User: The target is an HPt domain-containing protein from Sulfitobacter, possibly just one domain of it, and the binder is a nanobody.

Target sequence: MKRFTYELPGMSEIRTRFIDLLAERRERIASHTVAAWDAKNPADIKTNLAAAQATLHQIAGTAGSLGFGPLGDTARACEIRIIKHLEENDTTSLTCPGDLIVELDDFVAQCRTVSLPN

Starting nanobody: EVQLLESGGGLVQPGGSLRLSCAASGRTFSLSNMGWFRQAPGKGREFVATIILSSDRTYYGDSVKGRFTISRDNSKNTAYLQMNSLRAEDTAVYYCAARDPARPGYDRYGPEYYWGQGTQVTVSS

Backbone model:
Amino acid sequence: MKRFTYELPGMSEIRTRFIDLLAERRERIASHTVAAWDAKNPADIKTNLAAAQATLHQIAGTAGSLGFGPLGDTARACEIRIIKHLEENDTTSLTCPGDLIVELDDFVAQCRTVSLPN
Amino acid sequence: EVQLLESGGGLVQPGGSLRLSCAASGRTFSLSNMGWFRQAPGKGREFVATIILSSDRTYYGDSVKGRFTISRDNSKNTAYLQMNSLRAEDTAVYYCAARDPARPGYDRYGPEYYWGQGTQVTVSS
């Protein structure tokens, strides 16, 4: 049986792949968020925040063009917050800001509520 | 919607303690976190503490870490902020905040929050 979509087939498939990747990416961000908060030393804080930033970058780069503008904007804001924090602090004195962690955790929750456009 | 009611503020001497409460009512089932921000006169809002309702994980602002403890009573949809070793710089209006991940939006503190009316905490030597 042939399946027909009510949208351009390429766009629907790209959105579906984005949502699939988003599931993996949100869990990666969540894992790095917990690891950054629980870290015992500044180098581990930096490593985990940088990994979260890289994953946020991937989401921010594609979400808007696929109809997930608010999600993309939030990802970009979180990314900028991490970049600024890492640039403003020497690795040896780096701390993990609690409000940044809450923002990342809330972004992960937002990712979980996202549904496919119909 | 969700409504947040703060209580427990007041006047205290440096080194003293206060306990703030925030009771959530309405459609609270889907809230992901509850916590506090504070705002001193002429300053922006500063993150104080939050508790993640699914895990009881807690997060604190750098200026209060080690002195403040956030907790909750799930049966009452209520969060508590135990503030110990209070200092003059802790003087502010304390706002309860809660997040529902199904609520769309964004503000400078992340996804858009429900906000309480605020309760005044004054630490005076």

What is the site like?

Model: It is mostly helical, mixing hydrophobic target residues such as Val34, Trp37, Ile101 and Val102 with acidic ones such as Asp38, Asp99, Asp105 and Asp106. Numbering is sequential along each chain, with no antibody scheme. All structures and binding effects here are computed, not measured. The starting nanobody, our first baseline, has no reliably predicted position on the target.

User: What's the effect on binding of the binder's Arg57 to Met?

Model: Negative, by prediction. This CDR2 mutation removes a positive charge, but neither version can be placed reliably, so contacts cannot explain the result.

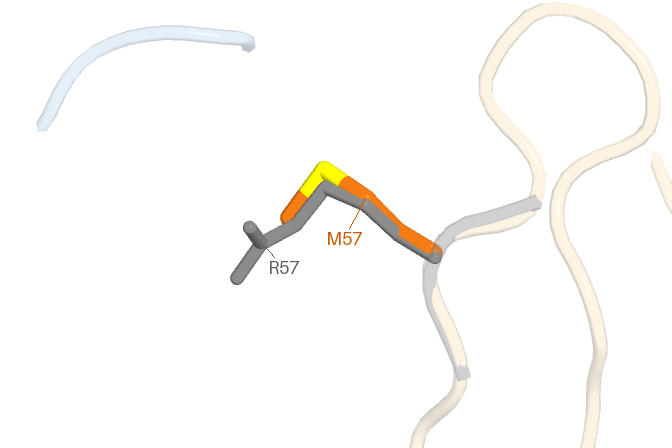
Arg57 to Met, with the old binder laid onto the new pose; close-ups show old side chains in gray, new ones in orange and any target residues in blue. Throughout, dashed lines are the polar contacts of just the one model drawn; the text counts only contacts that most of the models share.

User: Does Pro101 to Ala make this a better or a worse binder?

Model: A better one, as modelled, and it becomes the baseline. The nanobody now has a defined position, with Ala101 in CDR3 grazing the target's Ala109 and Gln110. So light a contact suggests the benefit comes from freeing the loop of proline's backbone constraint.

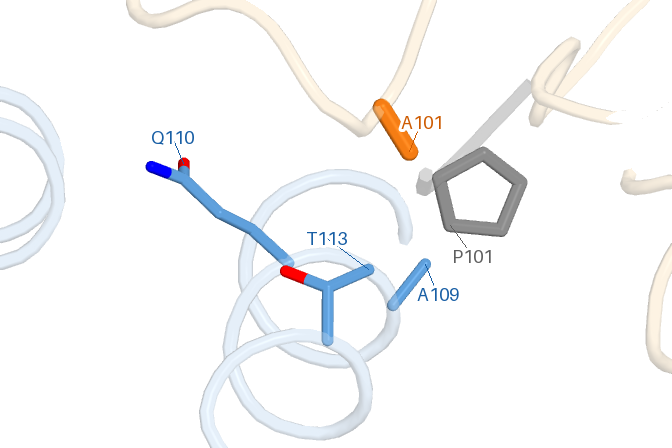
Pro101 to Ala, with target Ala109, Gln110 and Thr113.

User: Explain briefly how Ser32 to Arg, Ile52 to Leu and Arg57 to His together change binding.

Model: They sharply erode predicted binding. In the baseline, CDR1's Ser32 hydrogen-bonds to target Asp106, while CDR2's Ile52 and Arg57 rest against target Asp105 and Val34, respectively. The mutant has no dependable placement, and no single mutation can be blamed.

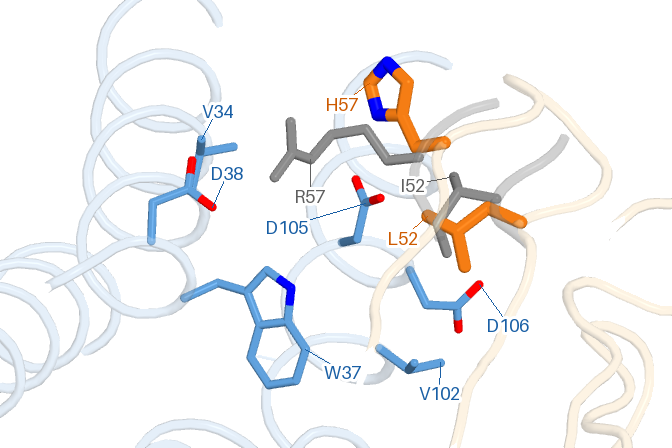
Ile52 to Leu and Arg57 to His, with target Val34, Trp37, Asp38 and Asp105.

User: Does Pro104 to Val strengthen binding?

Model: No, predicted binding gets weaker. Pro104 in CDR3 lies against target Pro70, and with valine the docking becomes uncertain. Valine is also nonpolar, so the ring's shape or rigidity may be what matters.

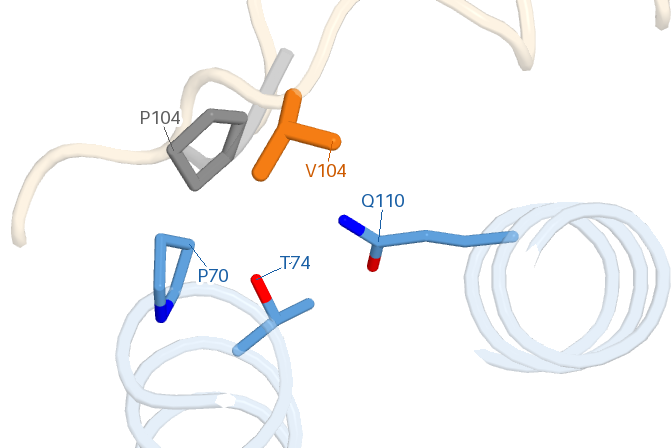
Pro104 to Val, with target Pro70, Thr74 and Gln110.

User: What's the effect of Arg108 to Trp?

Model: Negative, in the prediction. Arg108 in CDR3 forms salt bridges with target Asp99 and Glu103, despite the like-charged target Arg81 nearby. Neutral tryptophan cannot keep those bridges, which may be why no clear binding mode emerges.

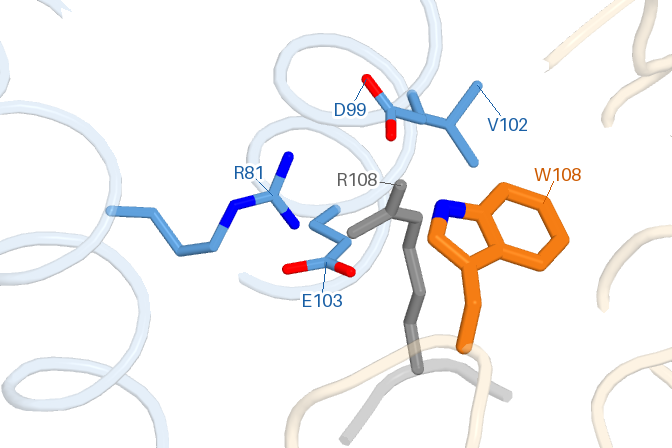
Arg108 to Trp, with target Arg81, Asp99, Val102 and Glu103.

User: Is the binder better or worse with Arg57 to Asn?

Model: Far worse, as computed. Arg57 leans on target Val34, whereas the mutant cannot be placed with confidence. Since methionine also fared worse, arginine's combination of reach and charge may count.

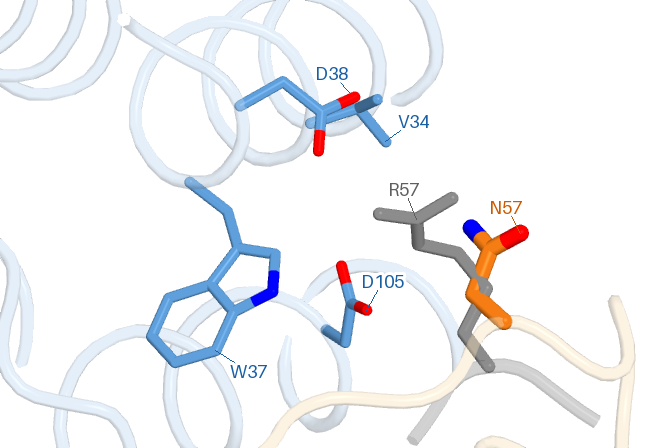
Arg57 to Asn, with target Val34, Trp37, Asp38 and Asp105.

User: How does Tyr59 to Arg change binding?

Model: It greatly erodes modelled binding. Tyr59 in CDR2 nestles against target Trp37, Ile101, Val102 and Asp105, hydrogen-bonding to the last. A flexible, charged side chain probably suits this largely hydrophobic patch poorly, and the complex loses its definition.

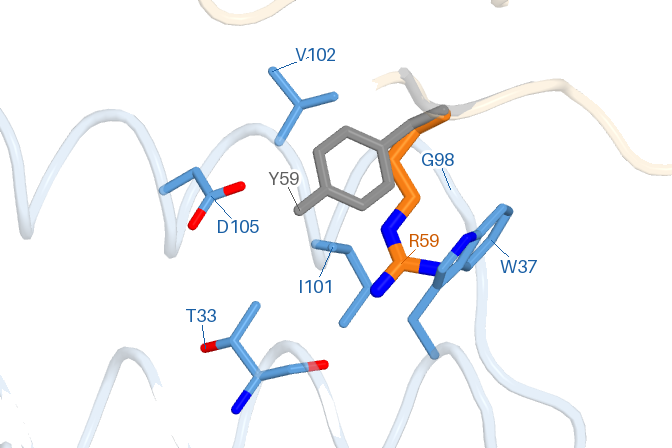
Tyr59 to Arg, laid onto the baseline pose, with target Trp37, Ile101, Val102 and Asp105.

User: Does Arg108 to Glu strengthen binding?

Model: No, binding is expected to weaken. Reversing the charge would replace the salt bridges to target Asp99 and Glu103 with repulsion. Any attraction to target Arg81 apparently fails to compensate, and the mutant's position is unresolved.

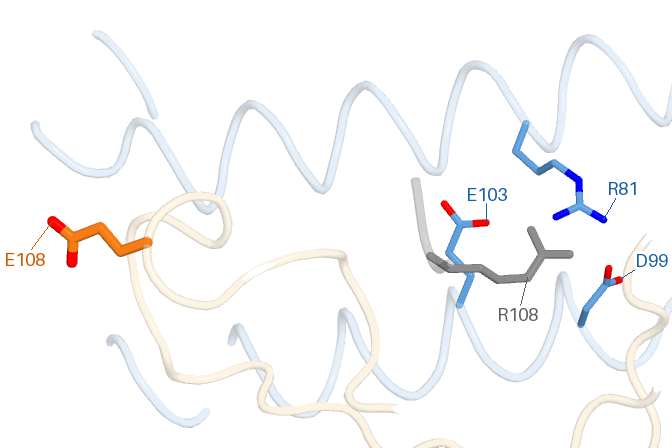
Arg108 to Glu, laid onto the baseline pose, with target Arg81, Asp99 and Glu103.

User: What's the combined effect of Ser32 to Trp, Thr50 to Val and Arg99 to Trp?

Model: Strongly negative, by prediction. In the baseline, target Asp106 takes a hydrogen bond from Ser32 and a salt bridge from CDR3's Arg99, while CDR2's Thr50 touches target Val102. The mutant finds no convincing fit. Two bulky rings may crowd the aspartate, though the mutations' effects cannot be separated.

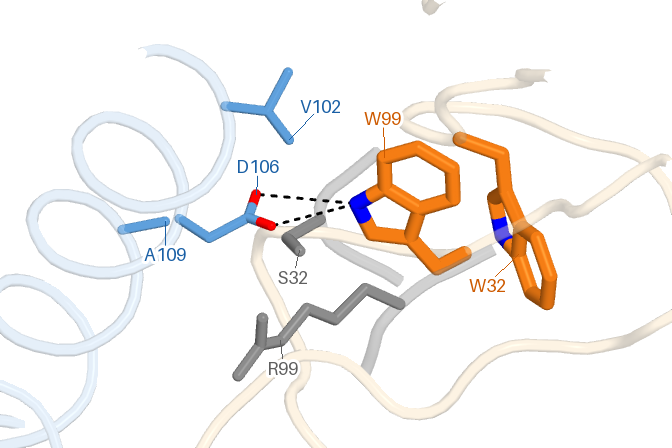
Arg99 to Trp and Ser32 to Trp, with target Val102, Asp106 and Ala109.

User: Do Tyr59 to Phe, Arg99 to Leu and Tyr106 to His make a better or a worse binder?

Model: A far worse one, as modelled, with no trustworthy placement. Each alters a polar link to the target: Tyr59's hydrogen bond to Asp105, Arg99's salt bridge to Asp106, and the hydrogen bond from CDR3's Tyr106 to Asp73. Any of these could contribute.

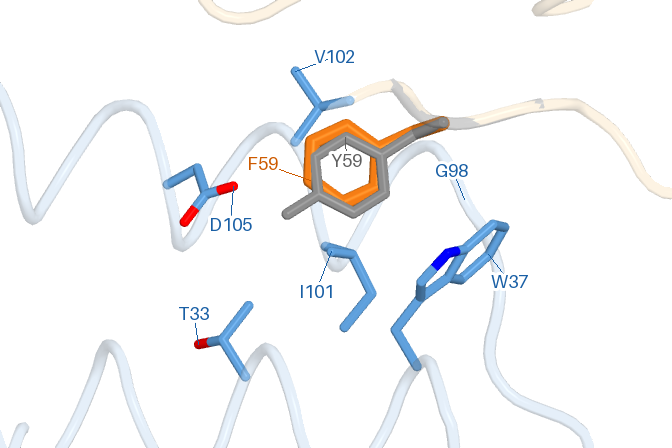
Tyr59 to Phe, laid onto the baseline pose, with target Trp37, Ile101, Val102 and Asp105.

User: How does Pro104 to Asn change binding?

Model: It erodes predicted binding. The baseline's contact with target Pro70 gives way to an uncertain arrangement. Both polar and nonpolar replacements fare worse, suggesting that proline's geometry matters here.

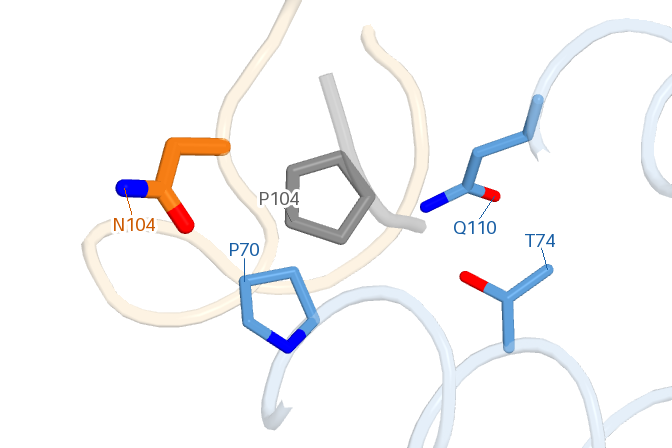
Pro104 to Asn, laid onto the baseline pose, with target Pro70, Thr74 and Gln110.

User: Does Ser32 to Thr strengthen binding?

Model: No, computed binding gets weaker. Threonine retains the hydroxyl that serine offers target Asp106, yet the docking becomes unreliable. Its extra methyl, branching close to the backbone, may fit poorly.

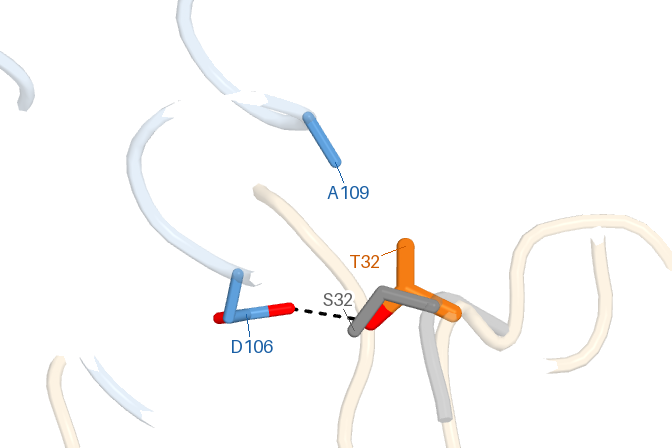
Ser32 to Thr, with target Asp106 and Ala109.

User: What's the effect of Ser32 to Asn?

Model: Strongly positive, by prediction, and this mutant becomes the baseline. Where serine hydrogen-bonds only to target Asp106, asparagine reaches both Asp105 and Asp106, plausibly because its amide can donate two bonds. Elsewhere, binder Ala101 settles against target Ala109, while binder Tyr59 loses its hydrogen bond and packing with target Asp105.

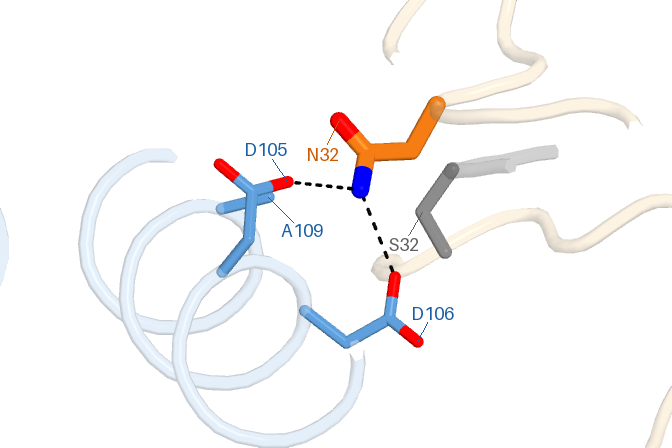
Ser32 to Asn, with target Asp105, Asp106 and Ala109.

User: Is the binder better or worse with Phe29 to Ser, Ser54 to Asp and Arg99 to Asn?

Model: Better, as modelled, so all three join the baseline. Positions 29 in CDR1 and 54 in CDR2 make no consistent target contact before or after. Asn99 replaces arginine's salt bridge and packing at target Asp106 with a hydrogen bond. Binder Pro111 and Tyr113 now press against that aspartate, while Asn32 loses its bond to it. The smaller residue may let CDR3 close in, but no mutant isolates its contribution.

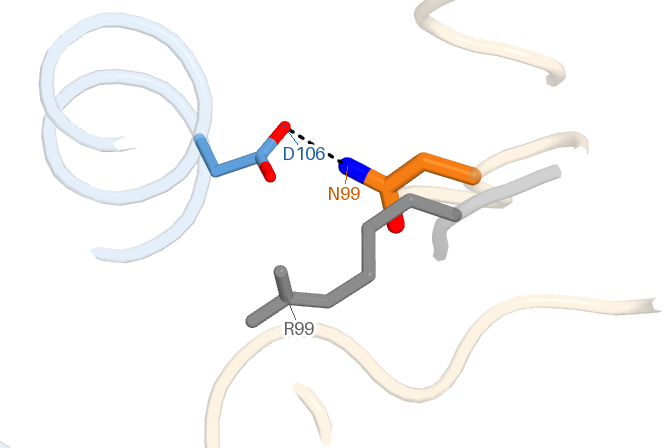
Arg99 to Asn, with target Asp106.

User: How does Tyr59 to Phe alone change binding?

Model: It sharply erodes predicted binding. Both rings contact target Trp37, Ile101 and Val102, so local contacts don't explain the drop. Around target Asp106, binder Asn99 trades its hydrogen bond for packing, Tyr113 loses its packing, and Asn32 regains its bond. The hydroxyl may influence how the whole binder sits.

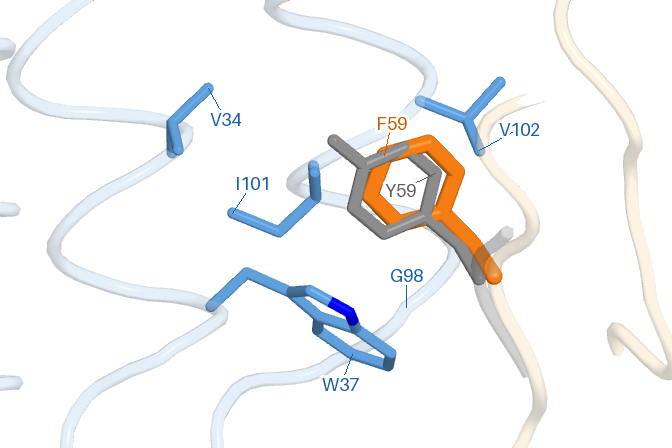
Tyr59 to Phe, with target Val34, Trp37, Gly98, Ile101 and Val102.

User: Does Ala101 to Ser strengthen binding?

Model: No, predicted binding gets much weaker. Binder Ala101 only brushes target Thr113, while serine makes no lasting contact and the nanobody docks differently. That small lost contact hardly explains the drop, so an effect on CDR3's shape seems more likely.

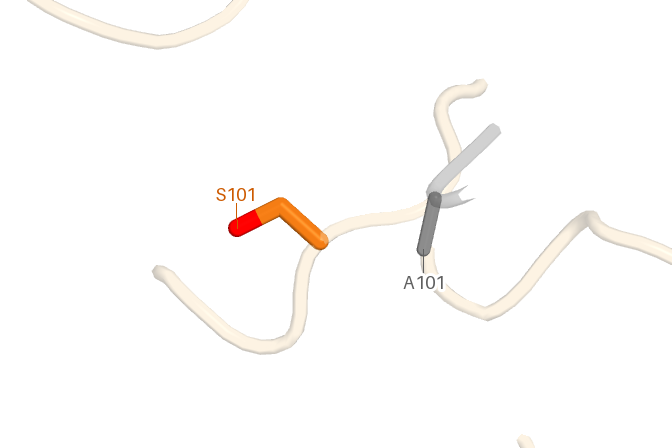
Ala101 to Ser, with the old binder laid onto the new pose.

User: Which design is best overall?

Model: The one carrying Phe29 to Ser, Ser32 to Asn, Ser54 to Asp, Arg99 to Asn and Pro101 to Ala. It is predicted to bind far better than the start, with a confidently modelled interface.

Its sequence: EVQLLESGGGLVQPGGSLRLSCAASGRTSSLNNMGWFRQAPGKGREFVATIILDSDRTYYGDSVKGRFTISRDNSKNTAYLQMNSLRAEDTAVYYCAANDAARPGYDRYGPEYYWGQGTQVTVSS

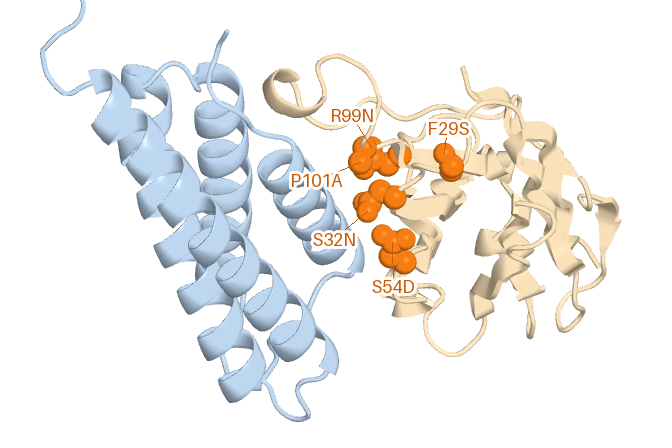
The final complex, with the target pale blue, the binder pale orange and side chains that differ from the start as orange spheres.

User: What does this target want from a binder?

Model: The predictions favor neutral hydrogen-bond donors around the target's Asp105 and Asp106. In the best design, binder Asn32 bonds to the former, and Asn33, Asn99 and Tyr113 to the latter.

They also favor aromatic cover for the hydrophobic patch. Binder Tyr59 meets target Trp37, Ile101 and Val102, with framework Phe47 and CDR2's Thr50 also against Val102. Nearby, binder Arg57 lies on target Val34 and forms a salt bridge with Asp38.

In CDR3, they favor alanine at 101, proline at 104 and arginine at 108, although the loop's contacts shift between designs. Arg108 ends up against target Pro70, and Tyr106 against target Ala109 and Gln110.

On the binder, the predictions argue against threonine at 32, methionine or asparagine at 57, proline or serine at 101, valine or asparagine at 104, tryptophan or glutamate at 108, and replacing Tyr59, even with phenylalanine.